# Reading a Nanobody Interface, One Replacement at a Time

The target is the aminoglycoside-2''-adenylyltransferase from *Novosphingobium*, possibly one domain of it. Enzymes of this family inactivate aminoglycoside antibiotics. The binder is a nanobody. All structures and outcomes here are computed, and only experiments could confirm them. Each chain is numbered sequentially.

Target sequence: MTLAAPLRSTLLAVADVMAPARHDWWIVASAALALHGVEVGDVRDVDVLIDPRDAAAVLDPLGLKPAVGRSDGRFRSDLFVTWTSAALPIELFAGFDVFDGATWRGVIPTSREPISVGDSIIWVPSRADLHAMLLRFGRDKDIARAALLNPSDPFPSRSGSA

Starting design: QVKLQESGGGLVQPGESLTLSCAVSVRGSTFHIMGWYRQAPGKQREMVASILRNGGTNYLDSVKGRFTVSRDNTKNTVKLQMNSLKPEDTAIYYCNAYGSYLDDRESYWGQGTQVTVSS

Folding the sequences together gives this model.
Amino acid sequence: MTLAAPLRSTLLAVADVMAPARHDWWIVASAALALHGVEVGDVRDVDVLIDPRDAAAVLDPLGLKPAVGRSDGRFRSDLFVTWTSAALPIELFAGFDVFDGATWRGVIPTSREPISVGDSIIWVPSRADLHAMLLRFGRDKDIARAALLNPSDPFPSRSGSA
Amino acid sequence: QVKLQESGGGLVQPGESLTLSCAVSVRGSTFHIMGWYRQAPGKQREMVASILRNGGTNYLDSVKGRFTVSRDNTKNTVKLQMNSLKPEDTAIYYCNAYGSYLDDRESYWGQGTQVTVSS
Repeated sequence: MTLAAPLRSTLLAVADVMAPARHDWWIVASAALALHGVEVGDVRDVDVLIDPRDAAAVLDPLGLKPAVGRSDGRFRSDLFVTWTSAALPIELFAGFDVFDGATWRGVIPTSREPISVGDSIIWVPSRADLHAMLLRFGRDKDIARAALLNPSDPFPSRSGSA
Repeated sequence: QVKLQESGGGLVQPGESLTLSCAVSVRGSTFHIMGWYRQAPGKQREMVASILRNGGTNYLDSVKGRFTVSRDNTKNTVKLQMNSLKPEDTAIYYCNAYGSYLDDRESYWGQGTQVTVSS
């Protein structure tokens, strides 16, 4: 697998940044798709889902303080912090919820897979978990990306509203 | 078994420079993050500078542009170049390292070295 140089460099930095963590974490969104071999165009940032119990330990060596999470009508998080000293921005967030049209539901992958980048291990959801997450996100782009993860599914199902 | 030993502290006048060094008893490339913290009397310990194995650096806002952190993985050292020192930089400076998660996450601290900038 060949990754673009800025993405590869940023992923190596993620492995270092996440060293203080005691709980599972994942690369998610476009970088996770790229790590599974999906063509997503230029990846412009790297999203890392972390456990809120690890927030202080991960942020302190970076000189960052926990920040209030972001929210819109579809996504929210309890914590959201950006670290910009790598080649691409690294976005760390915890307590991630998605609105399904009626309620807010937590999003935590049930598995993780190791991906080797140089001498480092990066964690991503399994293809199946990432596929399920994208369907729950429910935006048109998420549904299209879910189909790319499972190209033999000519009639992909959606969860939640789109 | 892992030991961190700081050196290079001392008494200086405002505007002078010091170089702190931290020697590590194991391969420096083992640690994902190495860095420097400081604690002034009556204050909490604060991160001053850190450097990732893969080269990224982080700095406390009040030292940006004055301090530079570096690491030499072949010599198992991390250094802090401290320029344009101010009385508010007076503190005990501690070397810190985080190991690989594969060997259980561990954080290691040195004993500290005093830096005093006269007022």

The starting design sits against a helix of the target containing Asp16, with Pro20, Pro61 and Trp83 nearby. In CDR1, the binder's His32 hydrogen-bonds to Asp16, and Ile33 packs against Asp16, Pro20 and Pro61. In CDR2, Leu52 reaches Trp83, Arg53 forms a salt bridge with Asp16, and Asn58 packs on Leu62 and Trp83. In CDR3, Tyr98 covers Pro20 and Pro61. This is the first incumbent, the design each new one must beat.

## 1. His32, Leu52, Tyr98 and Tyr101

This design puts tyrosine in place of His32, methionine in place of Leu52, aspartate in place of Tyr98 and glutamine in place of Tyr101. Predicted binding is greatly reduced, and the incumbent stays. No reliable pose emerges, so the new contacts are unknown. Of the four, only Tyr101 (CDR3) had no steady contact to lose. Aspartate may suit position 98 poorly, since it swaps an aromatic ring for a charge beside two prolines, but the four effects cannot be separated.

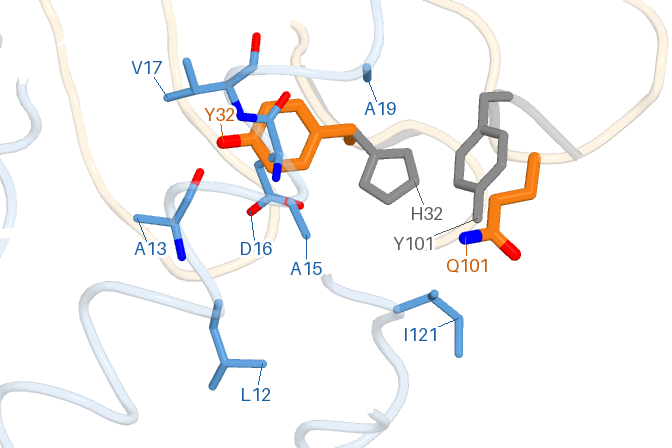
Tyrosine in place of His32 and glutamine in place of Tyr101, laid onto the earlier pose near the target's Asp16, Ala19 and Ile121 (old side chains gray, new ones orange, target residues blue). These views use one predicted model apiece and draw its polar contacts as dashes; a bond that most other predictions lack is treated as absent in the text.

## 2. Asn58 and Tyr101

Lysine in place of Asn58 (CDR2) and phenylalanine in place of Tyr101 are predicted to weaken binding severely. The incumbent is kept. Asn58 had packed on the target's Leu62 and Trp83 and hydrogen-bonded to Trp83, whereas Tyr101 held nothing steadily. The model cannot place this variant with confidence. A charged lysine is perhaps a poor partner for greasy Leu62, though the pair is untested separately.

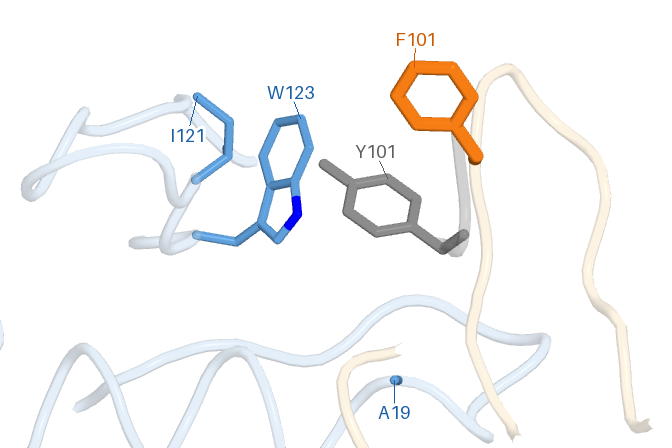
Phenylalanine in place of Tyr101, laid onto the earlier pose near the target's Ala19, Ile121 and Trp123.

## 3. Gly56

Here leucine stands in place of Gly56, in CDR2. Predicted affinity increases, and this design becomes the incumbent. Glycine had no steady contact; Leu56 packs against the target's Trp83, Ser85 and Ala86. Nearby, Asn54 gives up its bonds to Leu12 and Asp16, while Arg53 now packs on Asp16. The likely gain is a hydrophobic side chain covering a surface that glycine left bare.

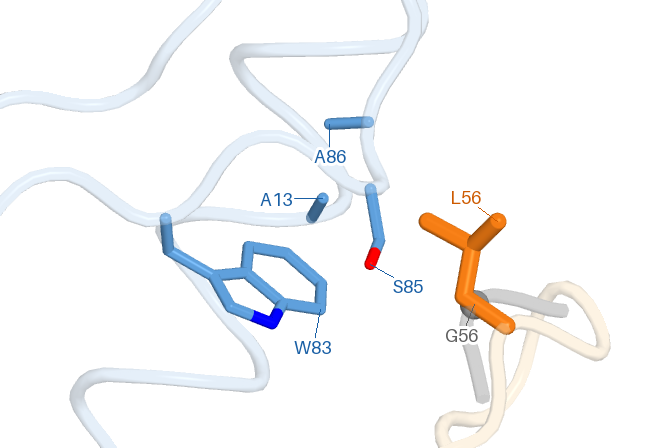
Leucine in place of Gly56, near the target's Trp83, Ser85 and Ala86.

## 4. Leu56

With alanine in place of Leu56, predicted affinity is lower, so the incumbent remains. Alanine still touches the target's Trp83 but no longer packs on Ser85 or Ala86. Its side chain is probably too short to cover the patch that leucine fills.

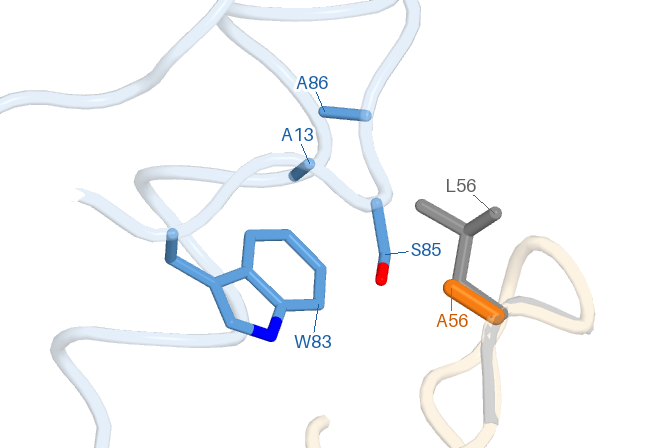
Alanine in place of Leu56, near the target's Trp83, Ser85 and Ala86.

## 5. Asn54

Tryptophan in place of Asn54, in CDR2, is predicted to diminish binding. The incumbent holds its place. Asn54 makes only slight contact with the target's Ser9, Ala13 and Asp16; Trp54 packs on Leu12, but neighboring Arg53 stops packing on Asp16. The bulky ring may cost more at its neighbor than it earns itself.

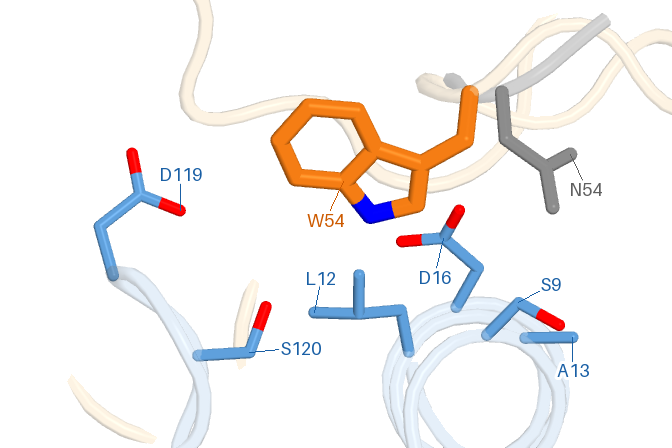
Tryptophan in place of Asn54, near the target's Leu12, Asp16 and Asp119.

## 6. Ile33, Ser50, Leu56 and Thr57

Four replacements arrive together: aspartate for Ile33, glycine for Ser50, tyrosine for Leu56 and valine for Thr57. Predicted binding is much reduced, and the incumbent stays. Without a trustworthy pose, only the old contacts can be read. Ile33 packed on Asp16, Pro20 and Pro61, Ser50 hydrogen-bonded to the backbone of Pro61, Leu56 covered the Trp83 patch, and Thr57 had only a faint contact with Ser85. Aspartate at 33 would place a negative charge near the target's own Asp16, a plausible but unisolated fault.

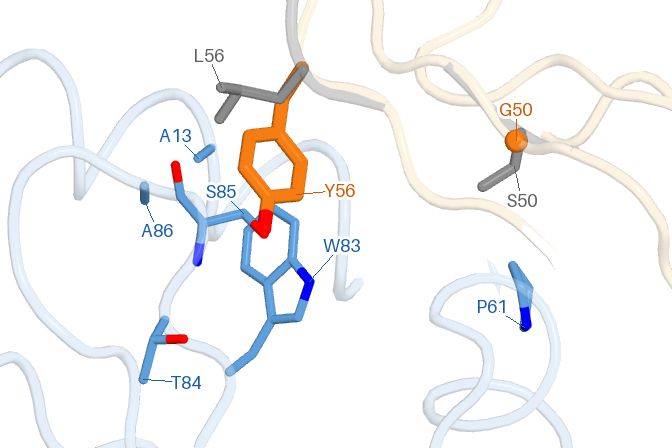
Tyrosine in place of Leu56 and glycine in place of Ser50, laid onto the earlier pose near the target's Pro61, Trp83 and Ala86.

## 7. Leu52

Phenylalanine in place of Leu52, in CDR2, lowers predicted affinity, and the incumbent is retained. Leucine packs on the target's Ala13, Asp16 and Trp83. Phe52 keeps the last two and adds Val17 and Leu62, yet loses Ala13, and Arg53 again stops packing on Asp16. The larger ring may disturb its surroundings, so a longer contact list is no guarantee of a better design.

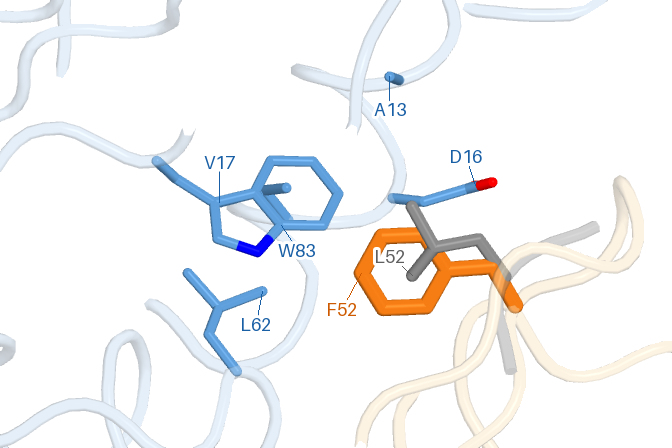
Phenylalanine in place of Leu52, near the target's Ala13, Asp16 and Trp83.

## 8. Ser50 and Asn54

Valine in place of Ser50 and histidine in place of Asn54 give a design whose predicted binding is reduced. The incumbent survives. His54 packs on the target's Leu12 and hydrogen-bonds to Asp16 and Asp119. Val50 packs on Leu62 but, lacking a polar group, cannot keep serine's hydrogen bond to the backbone of Pro61. Ile33 also loses all its packing. That serine bond may matter, though the pair leaves the blame unsettled.

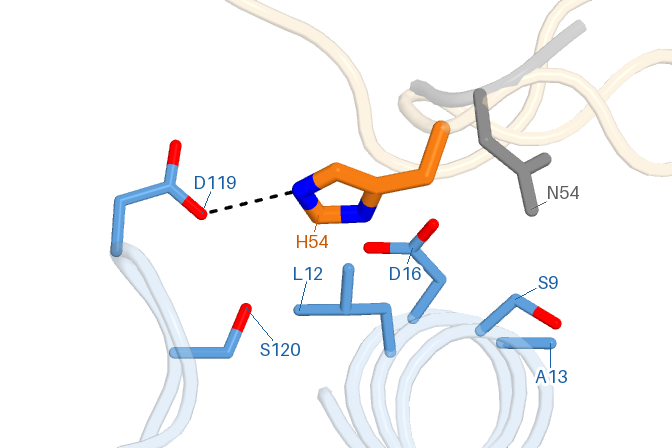
Histidine in place of Asn54, near the target's Leu12, Asp16 and Asp119.

## 9. Ile33 and Arg53

This design carries arginine in place of Ile33 and phenylalanine in place of Arg53. It is predicted to weaken binding drastically; the incumbent is unchanged. In the incumbent, Arg53 forms salt bridges with the target's Asp16 and Asp119 and hydrogen-bonds to Ser120. Phenylalanine has no charge to offer those acids, which may contribute to the loss, but no dependable pose shows what either newcomer does.

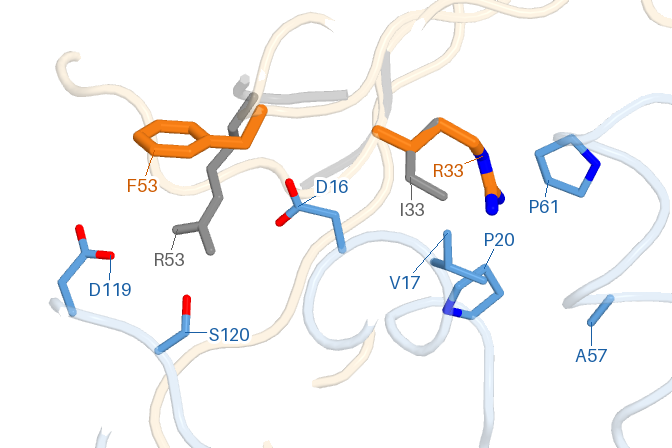
Phenylalanine in place of Arg53 and arginine in place of Ile33, laid onto the earlier pose near the target's Asp16, Pro61 and Asp119.

## 10. Ile33, Asn54, Asn58 and Arg105

Leucine replaces Ile33, histidine Asn54, isoleucine Asn58 and lysine Arg105 (CDR3). Predicted binding is essentially unchanged, and the incumbent is not displaced. Leu33 keeps the target's Pro20 and Pro61 but not Asp16. His54 gains bonds to Asp16 and Asp119, Ile58 keeps its packing without the hydrogen bond to Trp83, and Lys105 loses arginine's bond to the backbone of Ala19. Gains and losses may offset one another.

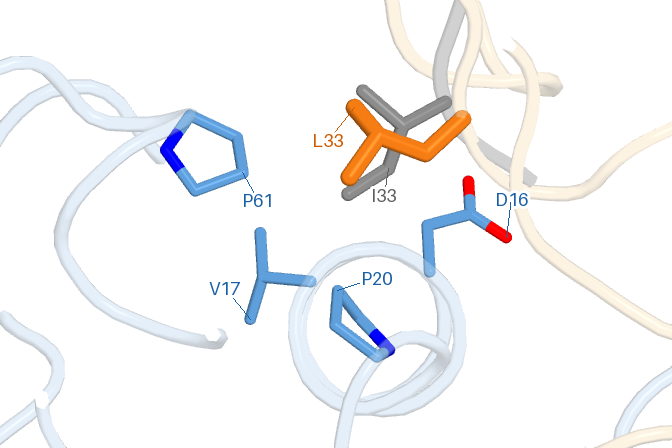
Leucine in place of Ile33, near the target's Asp16, Pro20 and Pro61.

## 11. Leu52, Arg53, Leu56 and Tyr98

Lysine in place of Leu52, serine in place of Arg53, methionine in place of Leu56 and tryptophan in place of Tyr98 make up this design. Predicted affinity decreases greatly, leaving the incumbent as it was. All four positions touched the target before, and the pose is now too uncertain to read. Serine removes the positive charge facing Asp16 and Asp119, one possible cause among several.

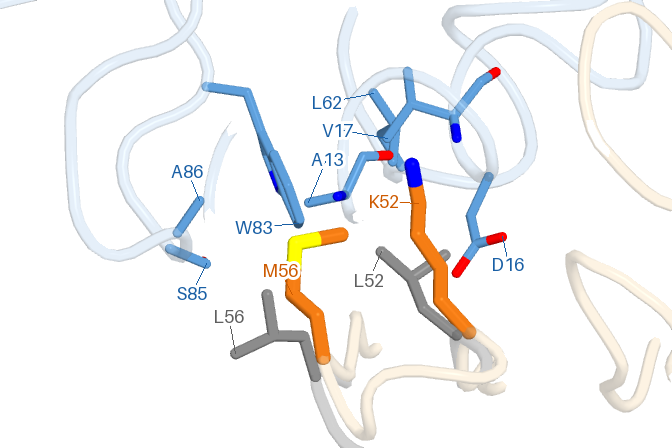
Lysine in place of Leu52 and methionine in place of Leu56, laid onto the earlier pose near the target's Asp16, Trp83 and Ala86.

## 12. Ile33 and Leu56

Leucine in place of Ile33 is now paired with asparagine in place of Leu56. Predicted binding is far lower, and the incumbent stays. Leu33 still packs on the target's Pro20 and Pro61. Asn56 keeps Trp83 and hydrogen-bonds to the backbone of Ser85, but its packing on Ser85 and Ala86 is gone. Polar asparagine may suit this patch less well than leucine, though this pair alone cannot show it.

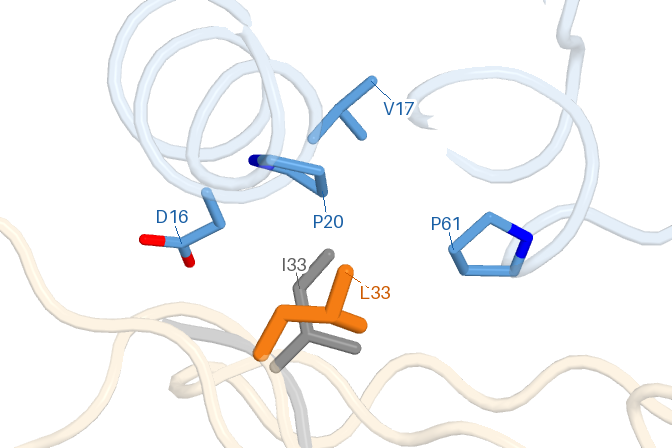
Leucine in place of Ile33, near the target's Asp16, Pro20 and Pro61.

## 13. Leu56

Asparagine in place of Leu56 now stands alone. It is predicted to weaken binding strongly, so the incumbent remains. The contacts at 56 match those of the previous design: Trp83 and the Ser85 backbone bond, without leucine's wider packing. Asparagine alone is thus enough for a large predicted loss, and the hydrogen bond apparently does not repay the missing hydrophobic cover.

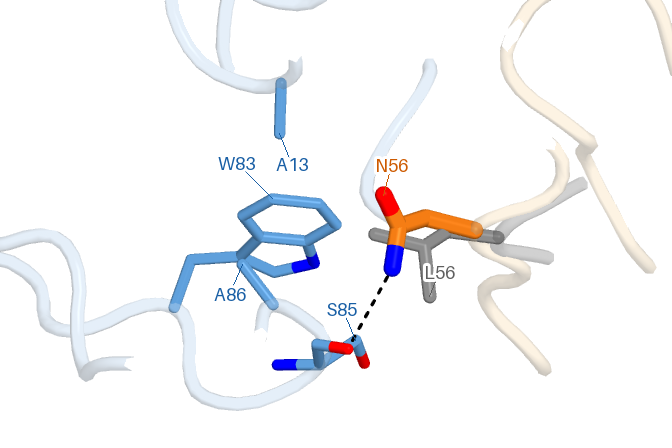
Asparagine in place of Leu56, near the target's Trp83, Ser85 and Ala86.

## 14. Ile33, Leu52, Arg53 and Glu106

The replacements are leucine for Ile33, threonine for Leu52, lysine for Arg53 and serine for Glu106 (CDR3). Together they are predicted to strengthen binding, and this design becomes the incumbent. Leu33 holds the target's Pro20 and Pro61. Thr52 keeps only Asp16, and Lys53 retains a salt bridge with Asp119 and its backbone bond to Asp16. Neither Glu106 nor Ser106 has a steady contact. Lysine preserves the positive charge, which may explain why that change is tolerated; the source of the gain is not isolated.

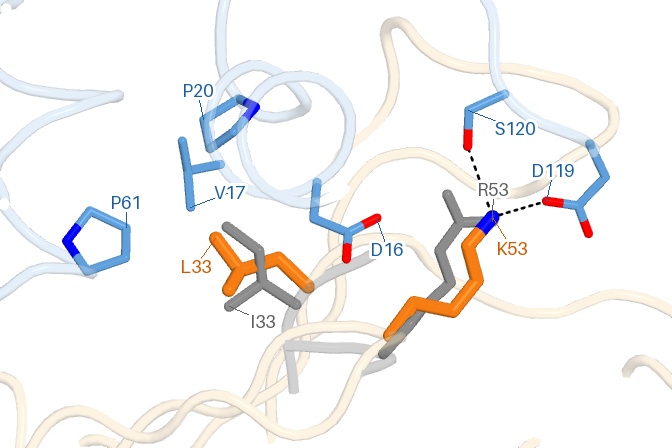
Lysine in place of Arg53 and leucine in place of Ile33, near the target's Asp16, Pro61 and Asp119.

## 15. Ser29 and His32

Phenylalanine in place of Ser29 and proline in place of His32, both in CDR1, boost predicted binding. They are carried forward in a new incumbent. Phe29 has no steady target contact, as Ser29 had none. Pro32 still packs on the target's Asp16 and Ala19 but loses histidine's hydrogen bond to Asp16, while Lys53 moves its salt bridge from Asp119 to Asp16. The contacts do not clearly explain the gain.

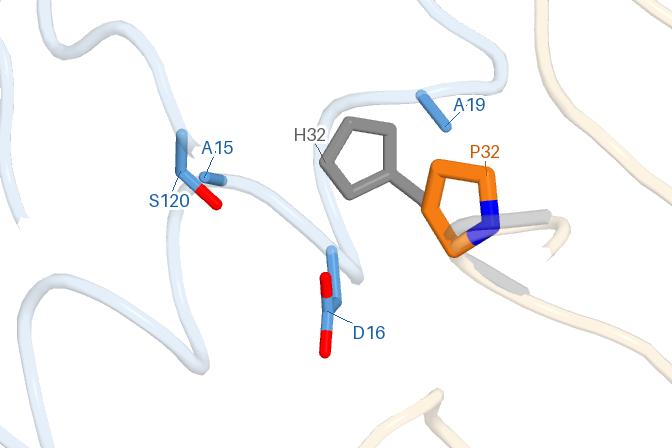
Proline in place of His32, near the target's Ala15, Asp16 and Ala19.

## 16. Pro32 and Thr52

Methionine in place of Pro32 and tyrosine in place of Thr52 are predicted to diminish binding heavily; the incumbent stands. The modelled nanobody now docks elsewhere. Met32 packs on the target's Gly138, and Tyr52 contacts His131, Leu135, Ile143, Ala146 and Ala147. Because the site has changed, these contacts say little about either side chain at the original one.

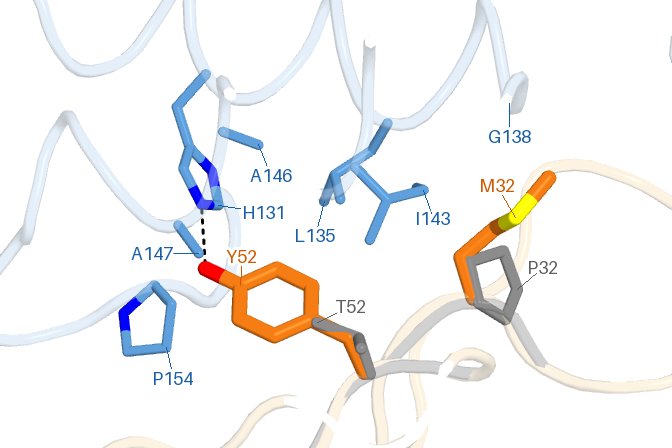
Tyrosine in place of Thr52 and methionine in place of Pro32, with the old binder laid onto the new pose near the target's His131, Leu135 and Gly138.

## 17. Pro32

Tyrosine in place of Pro32 is tried by itself. Predicted affinity is much lower, and the incumbent is kept. Proline packs on the target's Asp16 and Ala19; with tyrosine, no convincing pose remains. The larger side chain may not fit where compact proline does.

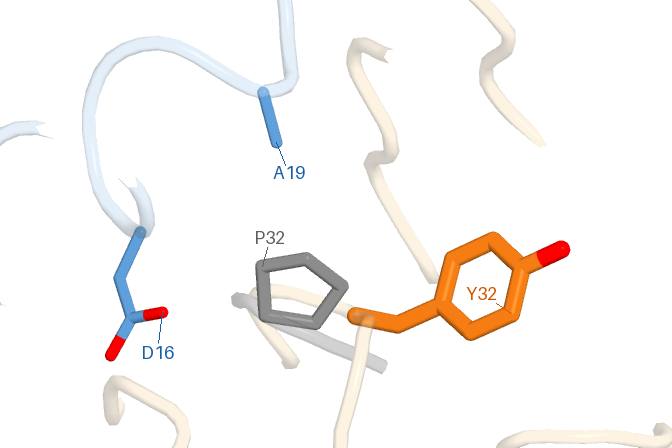
Tyrosine in place of Pro32, laid onto the earlier pose near the target's Asp16 and Ala19.

## 18. Asn58

Phenylalanine in place of Asn58 leaves predicted binding sharply reduced, and the incumbent stays. Asn58 packs on the target's Leu62 and Trp83 and hydrogen-bonds to Trp83; the variant yields no pose worth interpreting. Bulk is a likelier problem than the lost bond, since isoleucine, which also lacked it, was tolerated in a group.

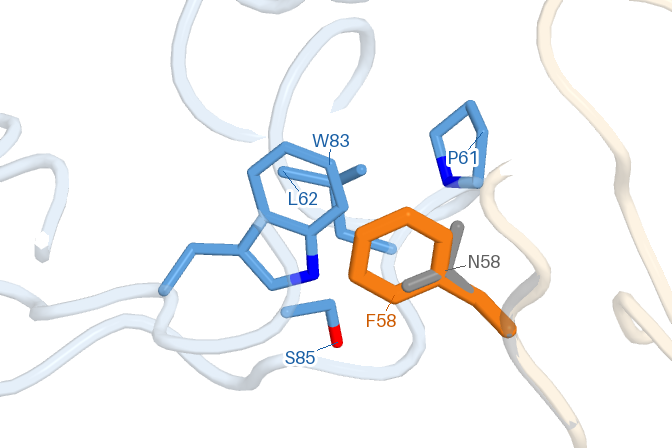
Phenylalanine in place of Asn58, laid onto the earlier pose near the target's Leu62, Trp83 and Ser85.

## The final design

The best design is the incumbent from the fifteenth trial, with predicted binding far stronger than the start's. It carries Phe29, Pro32, Leu33, Thr52, Lys53, Leu56 and Ser106.

Final design: QVKLQESGGGLVQPGESLTLSCAVSVRGFTFPLMGWYRQAPGKQREMVASITKNGLTNYLDSVKGRFTVSRDNTKNTVKLQMNSLKPEDTAIYYCNAYGSYLDDRSSYWGQGTQVTVSS

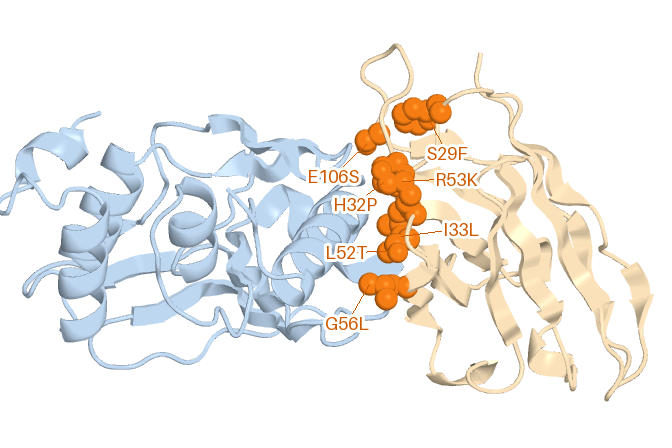
The whole final complex, with the target pale blue, the binder pale orange, and the side chains that differ from the start shown as orange spheres.

## What this target wants from a binder

The clearest lesson is at position 56. The predictions favor leucine over the target's Trp83 and Ala86; glycine, alanine and asparagine all fare worse in single comparisons. At 53, they favor a positive charge facing Asp16 and Asp119: arginine and lysine both appear in successful designs, while phenylalanine and serine appear only in failed groups.

Position 33 accepts isoleucine or leucine against Pro20 and Pro61, and charged replacements there occur only in failing combinations. Tyr98 covers the same prolines and is best kept, though its replacements were never tested alone. Ser50, bonded to the backbone of Pro61, also looks worth keeping, with similar doubt.

Bulk needs care. Tyrosine at 32, phenylalanine at 58, and, less severely, tryptophan at 54 and phenylalanine at 52 each weaken predicted binding when tried alone. Proline at 32 and threonine at 52 belong to improved groups, so their own shares remain unknown. The predictions favor compact side chains near Asp16, asparagine at 58 beside Leu62 and Trp83, and hydrophobic cover at 56.